# Editing an antibody Fv against an Asgard GRAM domain-containing protein

Target, a GRAM domain-containing protein from the Asgard group (possibly a single domain of it): MFKKKSKIILEKFPEEDIIKKQVGANCFGQESKGLRQIRGNGVLILTDEELFFEYWVPEREIHIPIKSINAIEKTKWHLKKTKGRPLLKVNYFNDEGEEDSIAWWVNDVQEWVNVLERKILSS

Starting Fv, heavy and light variable domains: VH: QVQLQQSGAELVKPGASVKLSCTPSGFIYRANETQWVKQRPEQGLEWIGRIVFVYIVPKYDPKFQGKATITADTSSNTAYLQLSSLTSEDTAVYYCASRPAIISRFTSQLYWGQGTTVTVSS VL: DIEMTQSPSSLGVSVGEKVTMSCKSSQNSPGNFPGENKIAWYQQKPGQSPKLLIYWPSSRESGVPDRFTGTGSGTDFTLTISSVKAEDLAVYYCQQTRGSVYTFGAGTKLELK

Structure prediction before any mutation:
Amino acid sequence: MFKKKSKIILEKFPEEDIIKKQVGANCFGQESKGLRQIRGNGVLILTDEELFFEYWVPEREIHIPIKSINAIEKTKWHLKKTKGRPLLKVNYFNDEGEEDSIAWWVNDVQEWVNVLERKILSS
Amino acid sequence: QVQLQQSGAELVKPGASVKLSCTPSGFIYRANETQWVKQRPEQGLEWIGRIVFVYIVPKYDPKFQGKATITADTSSNTAYLQLSSLTSEDTAVYYCASRPAIISRFTSQLYWGQGTTVTVSS
Amino acid sequence: DIEMTQSPSSLGVSVGEKVTMSCKSSQNSPGNFPGENKIAWYQQKPGQSPKLLIYWPSSRESGVPDRFTGTGSGTDFTLTISSVKAEDLAVYYCQQTRGSVYTFGAGTKLELK
């Protein structure tokens, strides 16, 4: 369904730079953009430098530098939405220096938390 | 055992400038944000501003615009507060406060420096 | 530009007494989770740096005794000490951290009668 789109997104990064990926991650939105957002699917990619997400539709990229992340949490709700399962939530500073948050449904939330925590500690 | 080490006390004349520093020690590996707080003798806390290290973006209370300049050295996680055109109103203790990267909401702590006394005297 | 109003400015207490103090913000300060507000409470004893007690608005910082409770939502917040100890005699400040300017209240001084 979105296999070609996901391949294009993944090819933005050399394979050796990709620490972890999730095709079909479901983004619940960024707090800074308000409560009326609709969940959207895309590709979540972790590198040494950033946590990256790109929606399949519309084609929108979200770049979160590892060094901007100030908390990683598991939550059931984000922006008053839920899938009834734990979400990966990231709290970070945006490029205006203000706090923001974003959450995704991913296949293995605890594994994402563990890998991200390791990157934050090592950066 | 984590501490923020602030630079030593300053005795300065009116009209001068000073630059205070705030550096983490112990087991802090990375600070994401450092705040600066002023406290005049026997008075309350006044927030001066803060800096986010990844973007080196300072924000200030409008009251301190033109008085305070906040900078950072990301390689050492050191934040600086420069105060210009000093007057007796600038006589205070200046604190820094910083939070290391938060891995879990339950393990995060805000650390405070010991404070730096600035005395403006003619 | 968010204003923080604390009341009372000072409060005389006896050891063992339950006390409450108020913090009111001029604007809502929503946090990162539903039901959160970016309001924190600090304790400052004479000659010491401030110490974070409560954050956003009811989470207790590590090592803070259970007698300290933060409550509230929207623009109205309360710090409660269920049974005051002599070591609790201090000035208590609230702070909001929403947006680009973090604002302290003027403080509530807790002192012996």

The site includes strand residues N70 to K74, the region from F93 to E99, and a helix carrying V113, E117 and I120. Target residues have no prefix, while H: and L: mark the antibody's heavy and light chains, each numbered sequentially. All structures and binding effects here come from computation, not experiment. Each step edits, and is compared with, the best design so far.

## Step 1

H:N32D + L:T97E puts acids into CDR-H1 and CDR-L3. The starting Fv has no reliable pose, so neither original residue has assignable contacts. Predicted binding is weaker, and the pair is dropped. The pose stays uncertain, leaving the loss unexplained.

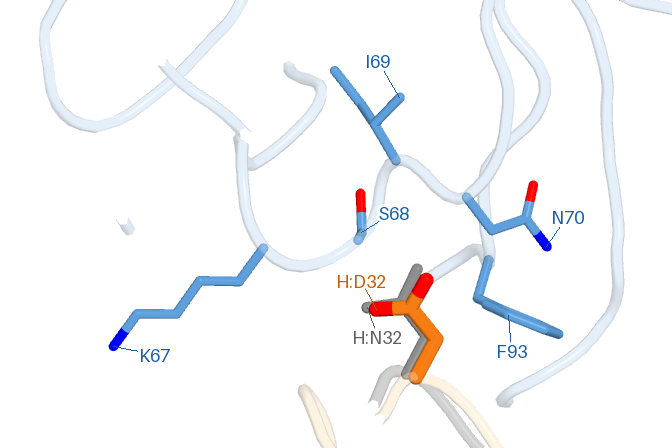
H:N32D with I69, N70 and F93, showing the old side chain in gray, the new one in orange and target residues in blue. Only one of the repeated predictions is pictured each time, with dashes for its possible hydrogen bonds; the text goes by what most predictions agree on, which may be fewer bonds.

## Step 2

H:Y55T + H:I102Q replaces an aromatic in CDR-H2 and a hydrophobe in CDR-H3, neither with known partners, by polar residues. This design is predicted to bind worse and is set aside. It still lacks a dependable pose, and the two effects cannot be separated.

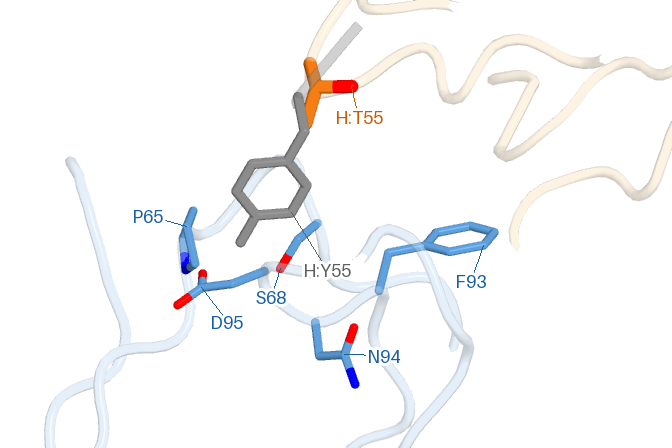
H:Y55T with P65, S68, F93 and D95.

## Step 3

H:S104G removes a CDR-H3 side chain whose contacts are undefined. The edit is predicted to be neutral and is not kept. The placement remains unresolved, but the serine seems to contribute little.

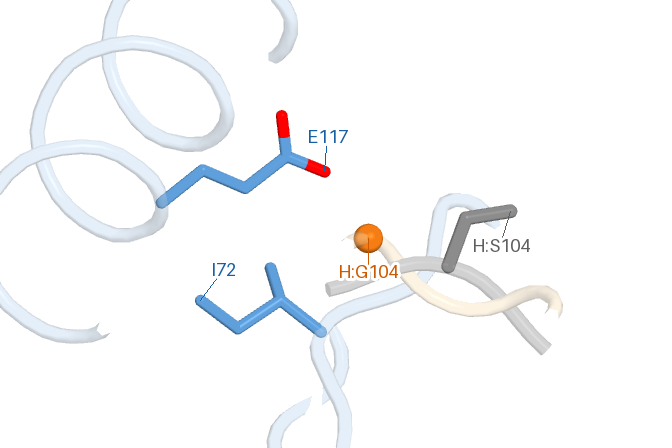
H:S104G with I72 and E117.

## Step 4

H:Y55S changes the CDR-H2 tyrosine alone, still without established contacts. It is predicted to be deleterious, so the starting design stands. No trustworthy pose emerges, though the result suggests that the large ring offers something a small hydroxyl side chain cannot.

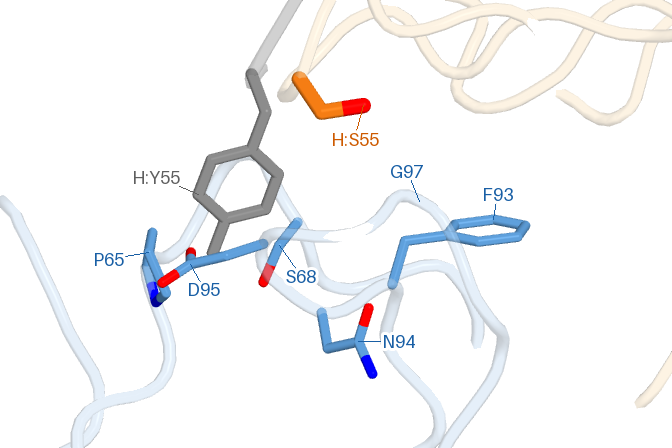
H:Y55S with P65, F93, N94 and D95.

## Step 5

H:I102R + H:S104L alters two CDR-H3 residues with no defined partners. Predicted binding is stronger, and both edits carry forward. There is now a credible pose: H:R102 hydrogen-bonds to N70, backbone to backbone, and lies against A71, while H:L104 touches E117. Main-chain pairing with the target strand may anchor the loop, but neither edit can be credited alone.

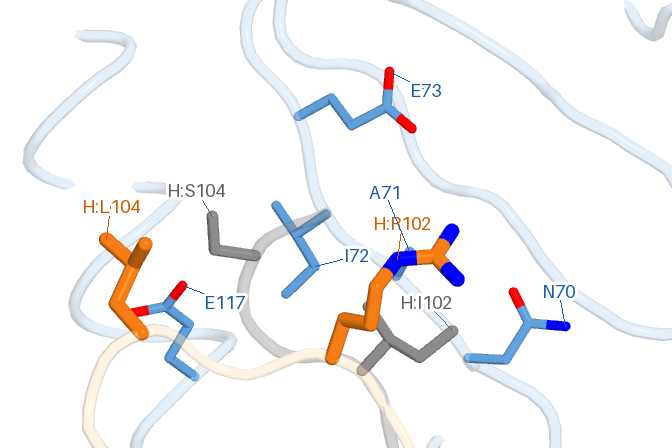
H:I102R + H:S104L with N70, A71, I72 and E117.

## Step 6

H:V52M + H:A101Q lengthens two side chains. In CDR-H2, H:V52 rests on F93 and G97; in CDR-H3, H:A101 only grazes I69, N70 and I120. The pair is predicted to be severely damaging and is discarded. The pose becomes uncertain again, perhaps because one or both positions lack room for a long side chain.

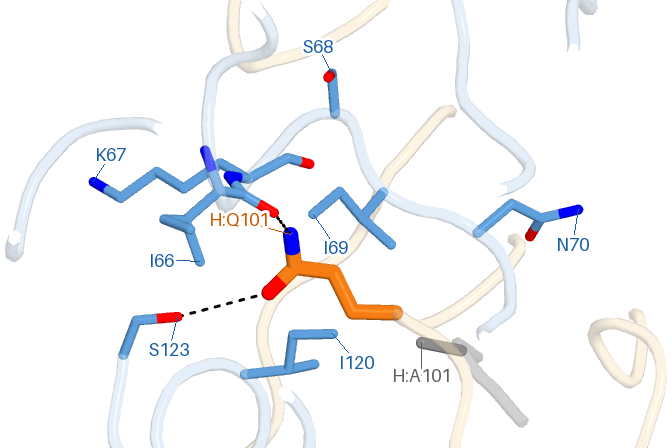
H:A101Q with I69, N70 and I120.

## Step 7

H:N32P replaces a CDR-H1 asparagine that hydrogen-bonds to the I69 backbone and contacts F93. The design is predicted to bind far better and becomes the best so far.

The proline sits against S68, I69, N70 and F93. H:R102 adds backbone pairing with I72, H:I103 meets I72, and H:Y55 reaches P65, while the contacts of H:V52 with G97 and H:L104 with E117 lapse. The compact ring probably fits this surface and stiffens the loop, outweighing the lost hydrogen bond.

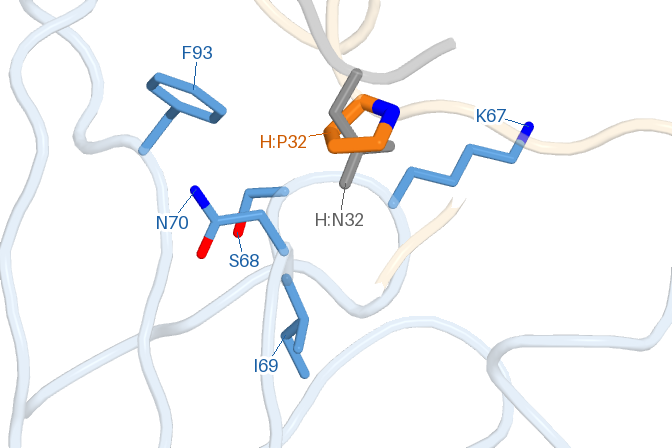
H:N32P with S68, I69, N70 and F93.

## Step 8

H:R50S shortens a CDR-H2 arginine that lies on F93 and hydrogen-bonds to the G97 backbone. Predicted binding is about the same, and the arginine stays. The serine has no persistent partner, and H:K59 loses touch with E98. These contacts appear dispensable.

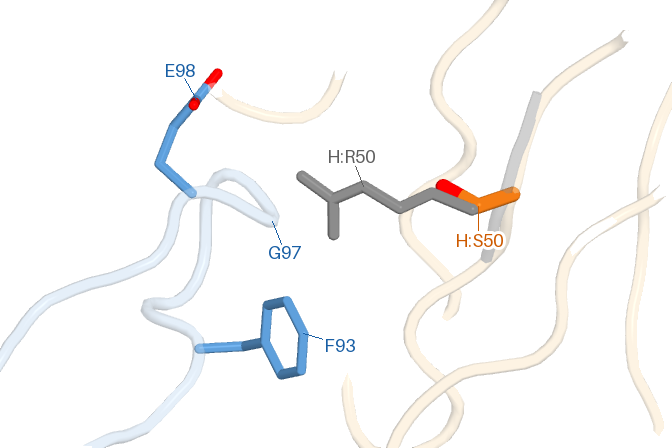
H:R50S with F93, G97 and E98.

## Step 9

H:A101V + L:F33Y edits an alanine now touching N70 and a CDR-L1 phenylalanine touching E73. The combination is predicted to be beneficial and is adopted.

H:V101 contacts I69, N70 and I120, and L:Y33 hydrogen-bonds to the K74 backbone. A compact branched side chain may fill the space between strand and helix better than alanine, without glutamine's length or polarity. The tyrosine, with its added hydroxyl, could equally be responsible.

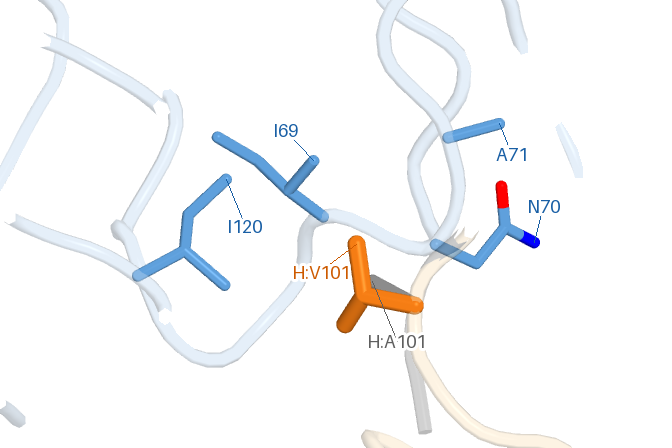
H:A101V with I69, N70, A71 and I120.

## Step 10

L:T97V swaps a hydroxyl for a methyl in a CDR-L3 residue that just brushes E99. The edit is predicted to be tolerated, with no real gain, and is not retained. The valine makes no lasting contact, and H:K59 loses its interactions with E96, G97 and E98. This edge of the interface seems to matter little.

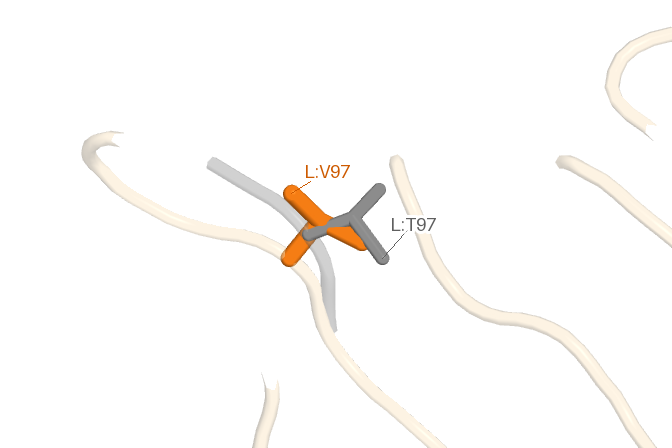
L:T97V, with no target residue near enough to draw.

## Step 11

H:P100Y + H:I103W puts large aromatics into CDR-H3, where H:P100 lightly touches N70 and H:I103 lies against I72 and E117. Predicted binding is much weaker, and neither edit is kept.

The pose shifts: H:Y100 finds no steady partner, H:W103 only skims E117, and H:E33 approaches the like-charged E99. New contacts from H:R30 to I69 and H:L104 to E117 do not compensate. Excess bulk or loss of the proline's constraint may unseat the loop.

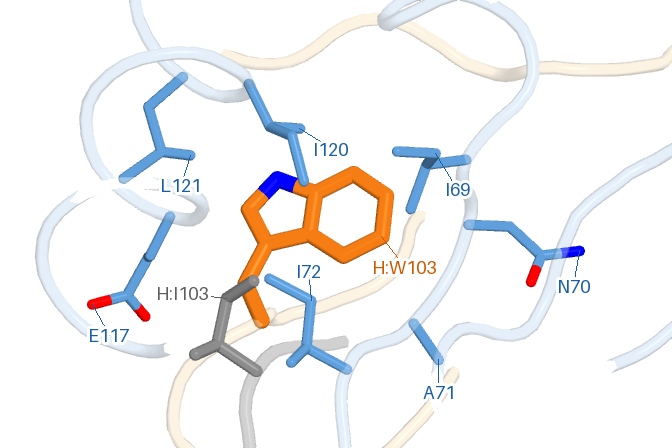
H:I103W with I72, E117, I120 and L121.

## Step 12

H:P32L + H:Y55I replaces the proline on N70 and F93 and the tyrosine on P65, N94 and D95. The result is predicted to bind far worse and is rejected. No reliable pose remains. Both new residues are hydrophobic, so ring shape or rigidity may matter more here than hydrophobicity, although the blame cannot be divided.

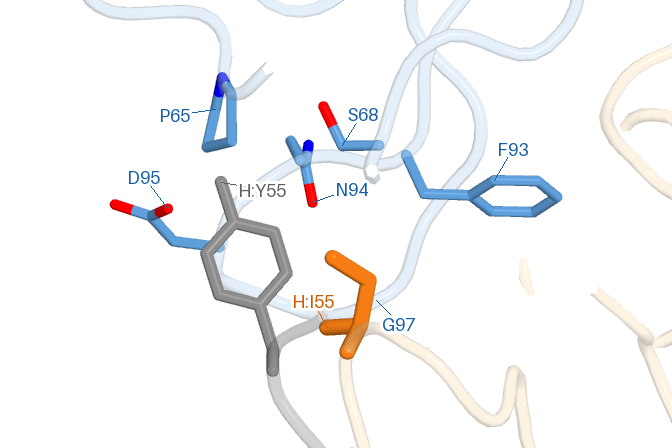
H:Y55I with P65, F93, N94 and D95.

## Step 13

H:Y55A alone trims the tyrosine that spans P65, N94 and D95. This is predicted to be damaging, and the tyrosine stays. Alanine keeps only the D95 contact, and a new hydrogen bond from L:N32 to N91 does not make up the difference. The broad ring probably bridges target segments that smaller residues cannot, consistent with the serine, threonine and isoleucine variants.

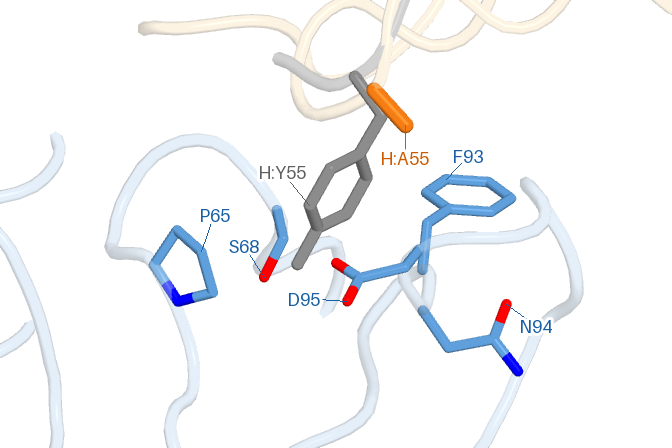
H:Y55A with P65, N94 and D95.

## Step 14

L:T97Q puts a longer polar residue in place of the threonine at the fringe of E99. Predicted binding is essentially unchanged, so the edit is left behind. L:Q97 hydrogen-bonds to E99 and L:Y33 to E73, while H:R30 loses its packing against S123. The added bonds may do little more than replace bonds to water.

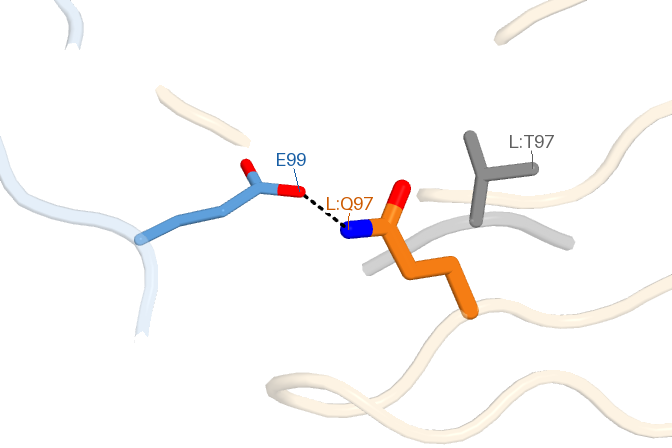
L:T97Q with E99.

## Step 15

H:R30P + L:P34N moves in opposite directions on the two CDR1 loops, adding one proline and removing another. H:R30 contacts I120 and S123 and hydrogen-bonds to the S123 backbone, whereas L:P34 has no stable partner. The pair is predicted to be advantageous, and both edits are kept.

H:P30 retains only I120, but neighboring H:Y29 now lies against E117 and hydrogen-bonds to it. L:N34 hydrogen-bonds to E31, H78 and the L79 backbone, and L:Y33 gains contact with E31. A firmer CDR-H1, the new light-chain polar network, or both could explain the gain.

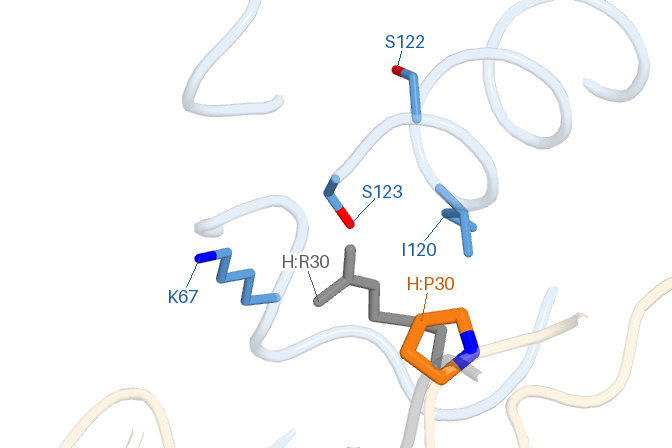
H:R30P with K67, I120 and S123.

## The resulting design

The best design overall is that of step 15, carrying H:R30P + H:N32P + H:A101V + H:I102R + H:S104L + L:F33Y + L:P34N. It has a confidently modelled interface and is predicted to bind far better than the start.

Final Fv: VH: QVQLQQSGAELVKPGASVKLSCTPSGFIYPAPETQWVKQRPEQGLEWIGRIVFVYIVPKYDPKFQGKATITADTSSNTAYLQLSSLTSEDTAVYYCASRPVRILRFTSQLYWGQGTTVTVSS VL: DIEMTQSPSSLGVSVGEKVTMSCKSSQNSPGNYNGENKIAWYQQKPGQSPKLLIYWPSSRESGVPDRFTGTGSGTDFTLTISSVKAEDLAVYYCQQTRGSVYTFGAGTKLELK

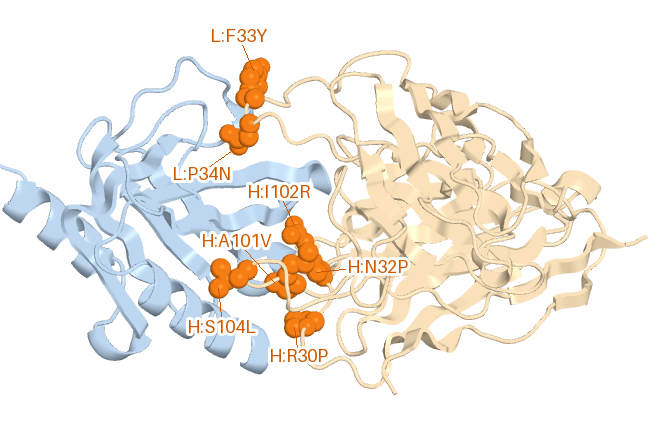
The final complex, with the target in pale blue, the binder in pale orange and side chains that differ from the start as orange spheres.

## What this target wants

The predictions favor a CDR-H3 that runs along the target strand, with the backbones of H:R102 and H:L104 pairing with N70 and I72. Compact hydrophobes, H:V101 and H:I103, pack between that strand and the helix at I120 and E117, while H:R105 forms a salt bridge with E73.

The clearest single-position preferences are proline at H:32, against N70 and F93, and tyrosine at H:55, spanning P65 and F93 to D95. Supported only as parts of paired edits are H:R102, H:L104, H:V101, H:P30 on I120, and the hydrogen-bonding L:Y33 and L:N34 near E31 and L79.

The predictions argue against shrinking H:Y55, lengthening H:V52 and H:A101 together, or placing large aromatics at both H:100 and H:103. H:50 and L:97 look more permissive: losing a hydrogen bond at the first or gaining one at the second barely changes predicted binding.